# Reshaping a Binder for a HIRAN Domain-Containing Protein

The target is a HIRAN domain-containing protein from Microbacteriaceae.

Target sequence: MRNIFARQPASSDYPKTDSGSGQLKDYGYDLIPLKKGAVIQLAGSQPHSEVLAGLVSNDTVQAFVAGRTPEEERTDAPMPVRFFVDSRMTPVVGFVPRGLEPVVLEALVRLEKAGRSTRIPATVVSTKNGLRVNLLMGATR

Starting design, the first working design: GYDVNVFSYKDKKDGKDYNVVFVQKGDDAAVFYFDEDNKFVKAYLRIDDDPQGKEVDVDDSDIKDALKLLKKFGYI

Folding the sequences together gives this model.
Amino acid sequence: MRNIFARQPASSDYPKTDSGSGQLKDYGYDLIPLKKGAVIQLAGSQPHSEVLAGLVSNDTVQAFVAGRTPEEERTDAPMPVRFFVDSRMTPVVGFVPRGLEPVVLEALVRLEKAGRSTRIPATVVSTKNGLRVNLLMGATR
Amino acid sequence: GYDVNVFSYKDKKDGKDYNVVFVQKGDDAAVFYFDEDNKFVKAYLRIDDDPQGKEVDVDDSDIKDALKLLKKFGYI
């Protein structure tokens, strides 16, 4: 019996249209198992397109996400993301999407406990709405 | 199409495991939390590329439609 979270042919998944008016079998399924390539696309990247444009030629960059202070934890403050490029930290390039902060923080804890750099590999991707940032969460295992 | 990413998360405060489902279409997104019994806990909604998301409850109509599809596909 196959695991429904294992990679499947695309046509067996959720419909591609916004309205949901298509048949369910028409939807692509692009869920990537955590061990294989789970990603988190940042929110709020559009205002930072100039920083991102300078990095689009790089395949992978290192993202820095600071841990929360007790005040930030209490207020559920947004978590900004920056890159390390050539030993320099960039301006903010986006934010961890709301609701995913605990997932990212757990990944930082895992990296620290493993004695690894607490930096998350990321890619700058071109979308129809502009440049965006994908955190490669699968690489933080 | 929708991009779906599932994460396992253990909350240190209550010691419970959660399945966190990140659903995205373009700049719109939703994040769903389900407990160990696959019962809905909470959700967050993002419209456009706005980093200021909002926790929503189960009565939100967009959330109800998303929950139906997730259940039909066996994510919950």
């Amino acid at each position: 019996m196959r695991n429904i979270f294992a990679r499947q042919p695309a046509s067996s998944d959720y419909p591609k249209t916004d309205s949901g008016s298509g048949q369910l079998k028409d939807y692509g399924y692009d869920l990537i198992p955590l061990k294989k390539g789970a990603v988190i696309q940042l929110a709020g990247s559009q205002p930072h397109s100039e920083v991102l444009a300078g990095l689009v030629s790089n395949d992978t960059v290192q993202a820095f996400v600071a841990g929360r202070t007790p005040e930030e934890e209490r207020t559920d403050a947004p978590m900004p993301v920056r890159f390390f490029v050539d030993s320099r930290m960039t301006p903010v390039v986006g934010f961890v999407p709301r609701g995913l902060e605990p997932v990212v923080l757990e990944a930082l804890v895992r990296l620290e406990k493993a004695g690894r750099s607490t930096r998350i590999p990321a890619t700058v991707v071109s979308t129809k709405n502009g440049l965006r940032v994908n955190l490669l969460m699968g690489a933080t295992r | 199409g929708y991009d779906v990413n599932v994460f396992s998360y253990k909350d240190k405060k209550d010691g419970k495991d959660y399945n966190v489902v990140f659903v995205q279409k373009g700049d719109d997104a939703a994040v769903f939390y389900f407990d160990e019994d696959n019962k809905f806990v909470k959700a967050y909604l993002r419209i456009d590329d706005d980093p200021q998301g909002k926790e929503v409850d189960v009565d939100d109509s967009d959330i109800k439609d998303a929950l139906k599809l997730l259940k039909k596909f066996g994510y919950i």

Every statement about binding here is read from computed structures; nothing has been measured in a laboratory.

## Y44S with G53D

What happens to binding with Y44S and G53D is that it is predicted to go down, by a large margin. In the working design, binder Tyr44, on strand 4, lies against target Arg98 and Gly99, while loop residue Gly53 only grazes Arg98. The variant has no reliably predicted placement, so its new contacts cannot be read. Serine is much smaller than tyrosine and has no ring, which may leave Arg98 and Gly99 poorly covered. The working design is kept.

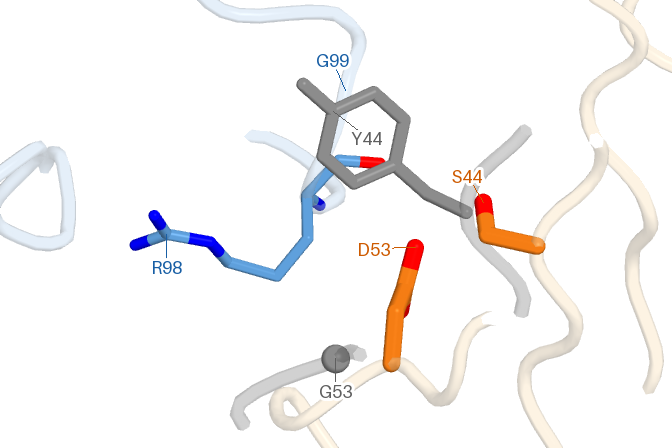
Y44S and G53D beside target Arg98 and Gly99, with the old side chains in gray, the new ones in orange and the target's residues in blue. Throughout, dashed lines are the polar contacts of just the one model drawn; only those that persist from model to model count as bonds in the text.

## F7M with Q24E

Flag on F7M with Q24E: a possible affinity loss, and a large one in the prediction. Binder Phe7, on strand 1, fills a greasy patch made by target Ala38, Ile40, Val103 and Met137. Gln24, on strand 2, hydrogen-bonds to target Gln41. Neither contact can be traced in the variant, whose position on the target is uncertain. Methionine is greasy but not aromatic, and glutamate brings a charge to a neutral partner; either could contribute. The changes are not carried forward.

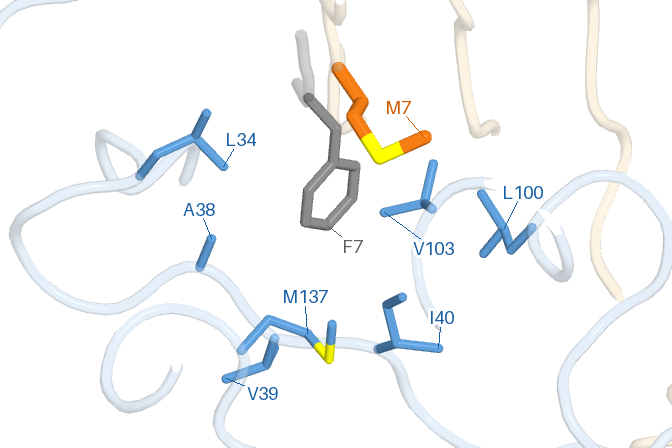
F7M, with the variant laid onto the working design's pose, near target Ala38, Ile40, Val103 and Met137.

## F7Y with V20Y

The modeled complex suggests that F7Y with V20Y, versus the working design, greatly loosens binding to the target. Phe7 sits in the same greasy patch as before, and its strand 2 neighbor Val20 touches target Val103. Both tyrosines bring a polar hydroxyl to these nonpolar surroundings, and the one at position 20 is also far bulkier than valine. That is a plausible reason, but no dependable pose exists to check it, and the two changes cannot be separated. The working design stands.

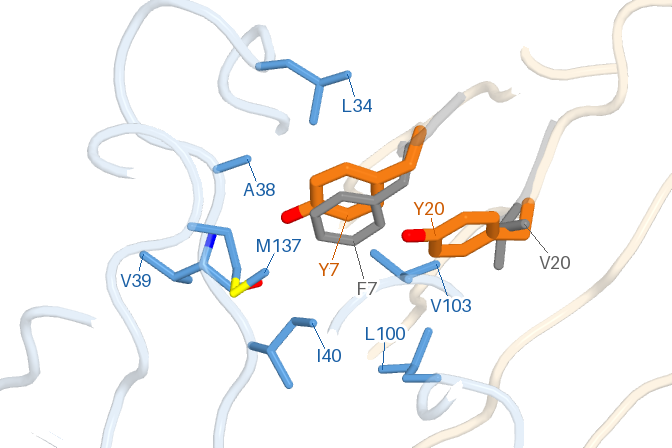
F7Y and V20Y, with the variant laid onto the working design's pose, near target Ala38, Ile40, Leu100 and Val103.

## D17N with N19R

Engagement of the target by the D17N, N19R variant is predicted to intensify. Both positions are on strand 2, and neither has a steady target contact beforehand. Asn17 still has none, but Arg19 now lies along target Leu24, and binder Ser8 gains contact with target Tyr29. The longer arginine side chain probably explains the new reach to Leu24, though the pair is tested only together. Both changes enter the working design.

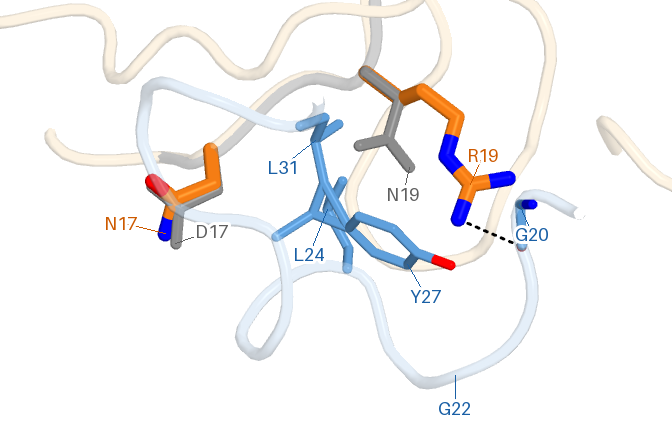
N19R and D17N, with the old binder laid onto the new pose, near target Gly22, Leu24 and Tyr27.

## Y2F with V23A

What happens to binding with Y2F and V23A is that it is predicted to stay put. Binder Tyr2, in the N-terminal loop, uses its side chain to hydrogen-bond to the backbone of target Ile4 and rests on target Phe5. Phe2 gives up that bond but keeps its ring against Ile4 and Phe5. On strand 2, Ala23 still meets Phe5, as Val23 does. The pose shifts, and Ser8 and Arg19 lose their contacts with Tyr29 and Leu24. Retained greasy contact may offset these losses. The working design is unchanged.

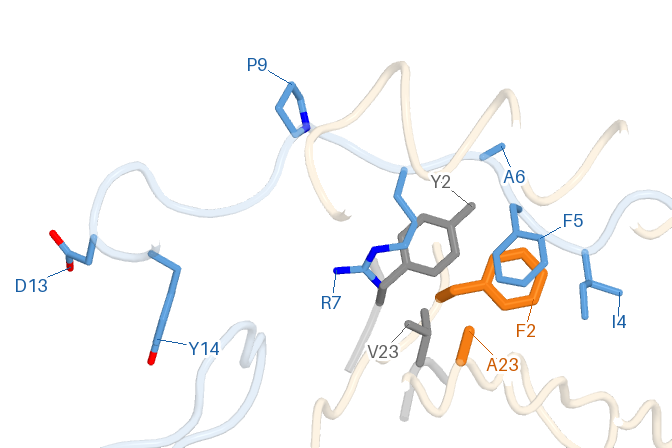
Y2F and V23A near target Ile4, Phe5 and Arg7.

## S8M with Y44Q

Flag on S8M with Y44Q: a possible affinity loss, again predicted to be large. Binder Ser8, on strand 1, hydrogen-bonds through its side chain to the backbone of target Gly28 and touches Tyr29. Tyr44 still covers target Arg98 and Gly99. The prediction gives the variant no trustworthy placement. Glutamine, like serine at this position, lacks tyrosine's ring, so lost aromatic cover is a reasonable suspicion, but S8M changes at the same time. Neither change is kept.

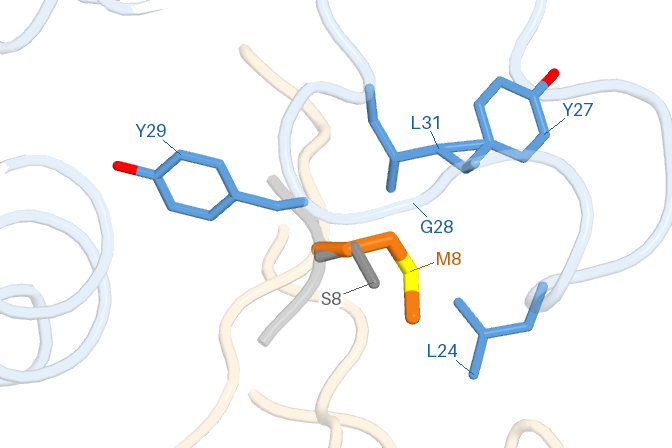
S8M, with the variant laid onto the working design's pose, near target Gly28 and Tyr29.

## S8M with F73Y

The modeled complex suggests that S8M with F73Y, versus the working design, does not change binding to the target. Met8 loses Ser8's contacts with Gly28 and Tyr29 and only brushes target Glu106. On helix 1, Phe73 rests on target Tyr14, whereas Tyr73 has no steady contact. The contacts alone would suggest a loss, so they do not explain this result. It does hint that S8M is not the main problem in the preceding variant. The working design remains.

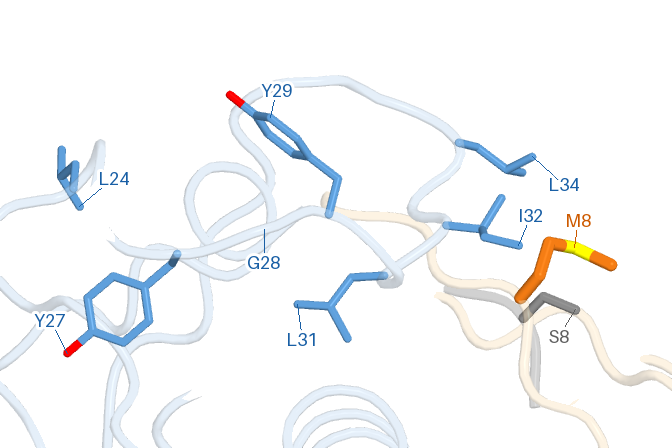
S8M near target Gly28, Tyr29 and Ile32.

## A29R with L45V

Engagement of the target by the A29R, L45V variant is predicted to wane sharply. Binder Ala29, on strand 3, makes only slight contact with target Ile4, and Leu45, on strand 4, rests on target Met1. No firm pose emerges for the variant. Arginine is much larger than alanine and charged, a poor match for greasy Ile4, while valine is smaller than leucine. Which change matters more is unknown. Both are dropped.

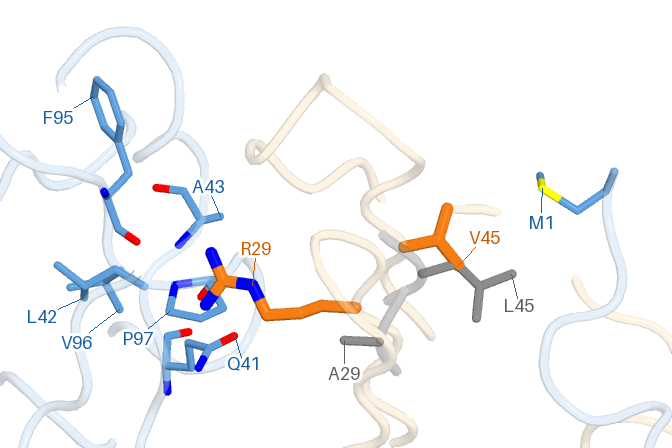
A29R and L45V, with the variant laid onto the working design's pose, near target Met1, Ala43 and Pro97.

## Y2V with F7M

What happens to binding with Y2V and F7M is that it is predicted to go down. Val2 loses Tyr2's hydrogen bond and its contact with Phe5, only skimming target Ile4 and Arg7. Met7 keeps Ala38, Ile40 and Val103 but gives up Ile32 and Met137. The pose shifts, and Ser8 and Arg19 lose their contacts too. Two aromatic rings disappear at once, which fits the loss without dividing the blame. The working design carries on as it was.

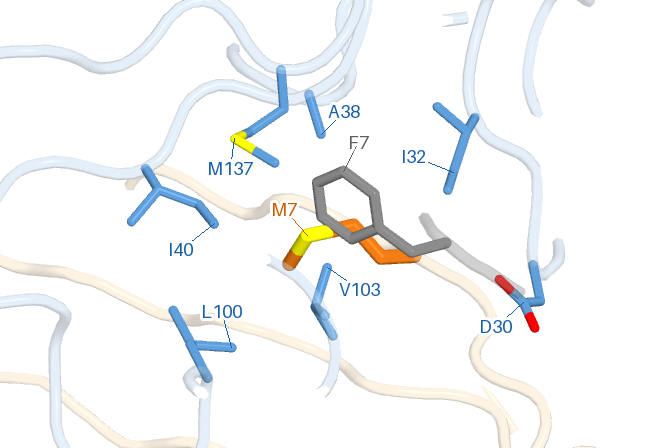
F7M near target Ile32, Ala38, Ile40, Val103 and Met137.

## Y44K with I47G

Flag on Y44K with I47G: a possible affinity loss, predicted to be large. Tyr44 contacts target Arg98 and Gly99, while loop residue Ile47 lightly touches target Arg2 and Ile4. The variant's pose is unresolved. Lysine, like serine and glutamine before it, has no aromatic ring, and it also puts a positive charge near positive Arg98. I47G removes a greasy side chain at the same time, so the cause stays shared. The working design is retained.

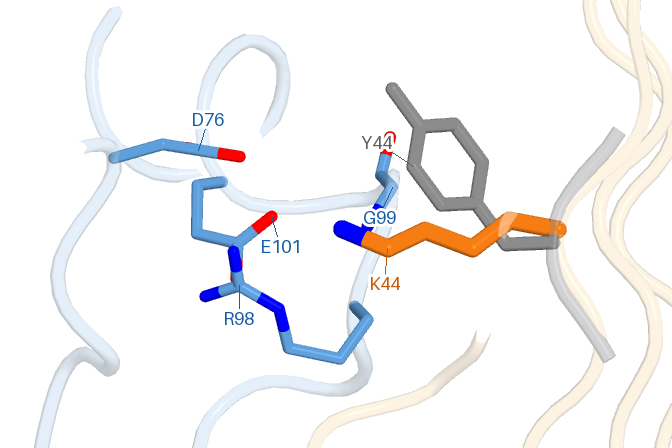
Y44K, with the variant laid onto the working design's pose, near target Arg98 and Gly99.

## K12V with L70I

The modeled complex suggests that K12V with L70I, versus the working design, does not change binding to the target. Lys12, in a loop, and Leu70, on helix 1, have no steady target contact, and neither do their replacements. That agrees with the flat result, although the pose shifts and Ser8 and Arg19 again lose their contacts. The changes are left out.

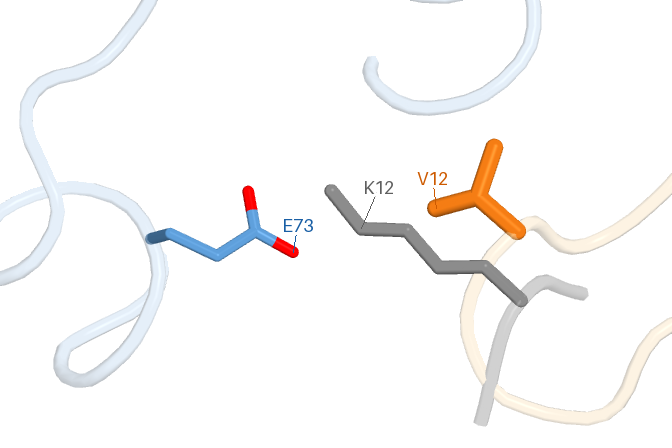
K12V near target Glu73.

## D27L with E36W

Engagement of the target by the D27L, E36W variant is predicted to wane severely. Binder Asp27, in a loop, forms a salt bridge with target Arg132 and touches Asn129. Glu36, in another loop, has no steady contact. The variant cannot be placed with confidence. Leucine has no charge to pair with Arg132, a likely contributor, though the bulky tryptophan may also matter. The working design keeps Asp27 and Glu36.

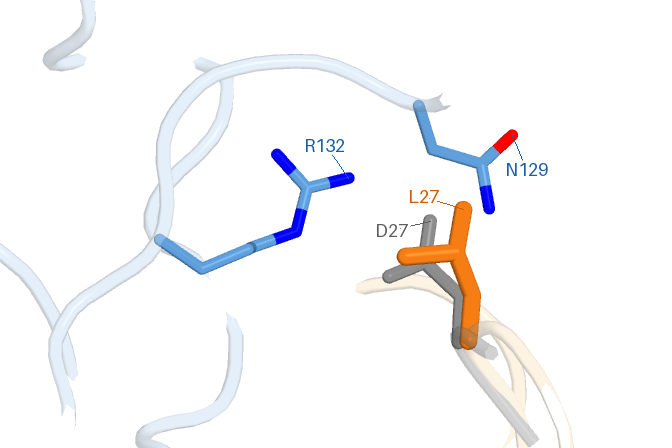
D27L, with the variant laid onto the working design's pose, near target Asn129 and Arg132.

## V23F with R46Q

What happens to binding with V23F and R46Q is that it is predicted to go up. Phe23 stays against target Phe5, now with an aromatic ring, while Gln46, on strand 4, merely skims Ala43 and Pro97, where Arg46 rests on Ala43. As the pose shifts, the backbone of binder Gly53 hydrogen-bonds to target Arg98 and Asp62 reaches Phe5, but Ser8 loses its contacts. Greater greasy surface at position 23 may help; the pair is not separated. Both changes join the working design.

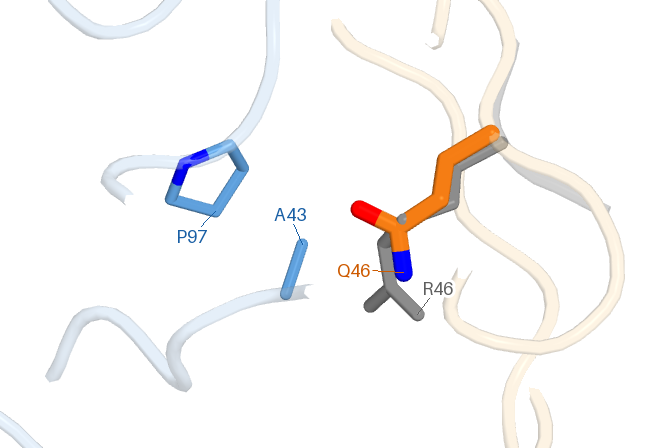
R46Q near target Ala43 and Pro97.

## K54M with F73L

Flag on K54M with F73L: a possible affinity loss, predicted to be large. Yet Lys54, on strand 5, hardly meets target Arg98, and Phe73 has no steady contact in this working design. With no dependable pose for the variant, the contacts do not explain the size of the drop. Neither change is kept.

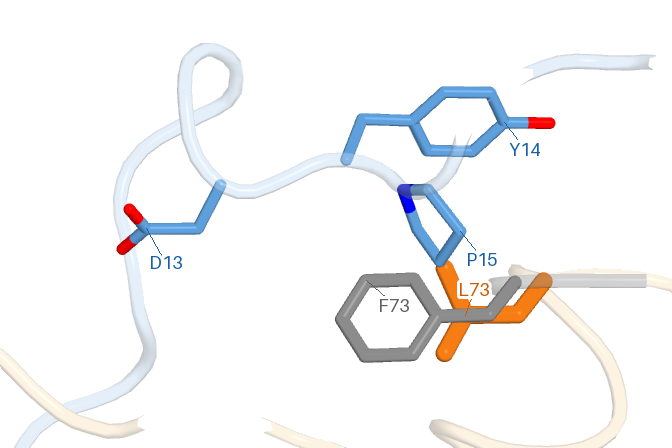
F73L, with the variant laid onto the working design's pose, near target Asp13, Tyr14 and Pro15.

## G1S with Y33W

The modeled complex suggests that G1S with Y33W, versus the working design, tightens binding to the target. On strand 3, Trp33 keeps Tyr33's side-chain hydrogen bond to the backbone of target Gly99 and adds contact with Pro102. Ser1 has no steady contact. The pose shifts: Val4 meets target Pro15 and Asp27 hydrogen-bonds to Asn129, while Tyr2 loses its contacts with Ile4. Tryptophan's larger aromatic surface plausibly accounts for the Pro102 contact. Both changes are carried forward.

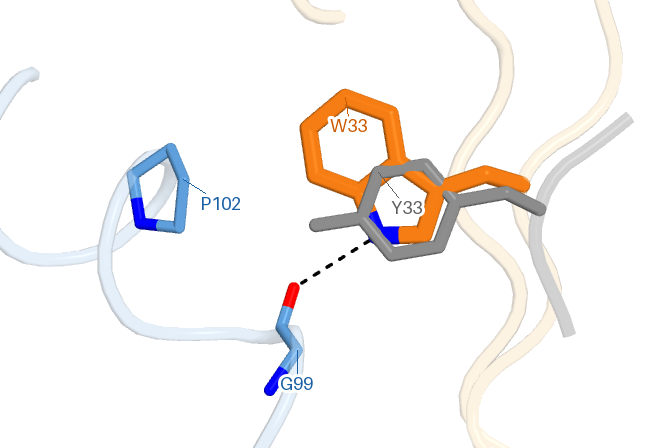
Y33W near target Gly99 and Pro102.

## K12V with E36D

Engagement of the target by the K12V, E36D variant is predicted to persist unchanged. In this working design, Lys12 forms a salt bridge with target Glu106 but also sits near Lys113, which has the same charge. Val12 touches neither steadily. Asp36, shorter than glutamate, loses contact with target Leu24. Lys12's attraction and repulsion may roughly cancel, which would make its loss cheap. The working design is unaltered.

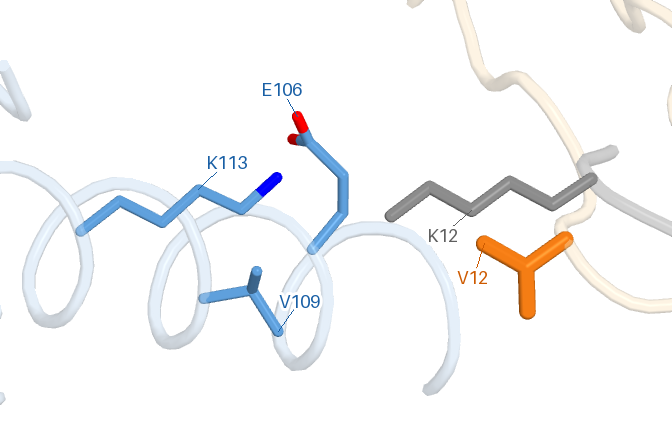
K12V near target Glu106 and Lys113.

## A29P with K72L

What happens to binding with A29P and K72L is that it is predicted to go down. Pro29 gains contact with target Pro97, and Leu72, on helix 1, has no steady contact where Lys72 grazes Gln8 and Tyr14. The pose shifts: Val31 and Gln46 gain contact with Arg98, but Tyr2, Val4 and Asn5 lose theirs with Phe5, Pro15 and Val39. The losses along the binder's N-terminal stretch may outweigh the gains. Neither change is adopted.

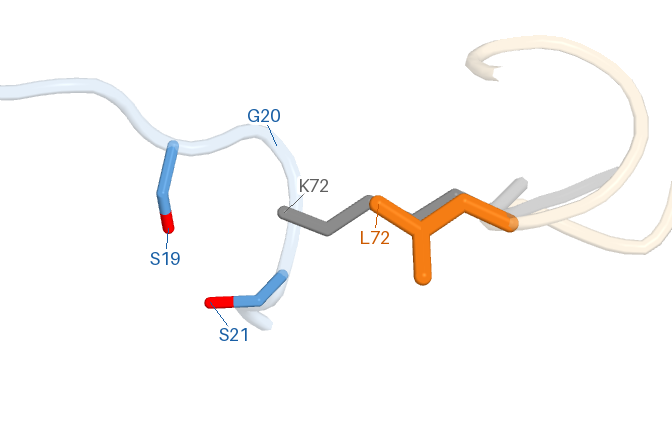
K72L, with the old binder laid onto the new pose, near target Ser19, Gly20 and Ser21.

## The best design

The overall best is the working design carrying D17N, N19R, V23F, R46Q, G1S and Y33W. It is predicted to bind far better than the starting design.

Final design: SYDVNVFSYKDKKDGKNYRVVFFQKGDDAAVFWFDEDNKFVKAYLQIDDDPQGKEVDVDDSDIKDALKLLKKFGYI

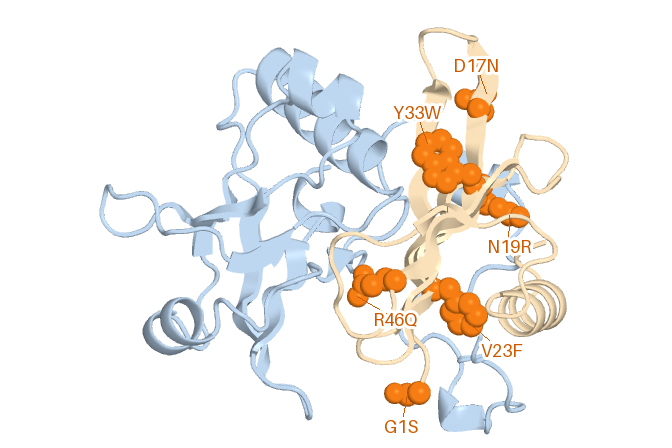
The whole final complex, with the target in pale blue, the binder in pale orange and the side chains that differ from the start as orange spheres.

## What this target wants from a binder

The predictions favor an aromatic, greasy face across the binder's strands. Position 7 favors phenylalanine against Ala38, Ile40, Val103 and Met137: methionine and tyrosine both accompany losses, though always beside another change. Position 44 favors tyrosine over Arg98 and Gly99, since serine, glutamine and lysine all coincide with large losses. Tryptophan at 33 and phenylalanine at 23 appear in improved variants, reaching Pro102 and Phe5, but each arrives with a partner.

Charge is favored where it has an opposite. Asp27 pairs with Arg132, and its replacement by leucine, together with E36W, goes badly. Asp49 also pairs with Arg132 and bonds to the backbone of Gly44 and Ser45, but it is never varied. Lys12 appears dispensable despite its salt bridge. At the edge, a long side chain such as Arg19 can cover Leu24.

The predictions advise against stripping rings from positions 7 and 44, and against arginine or proline at 29, with the caution that each was tested alongside another change. Position 2 seems to tolerate phenylalanine; valine there is less promising, though F7M clouds that comparison. Position 73 tolerates tyrosine, while leucine accompanies a large, unexplained loss.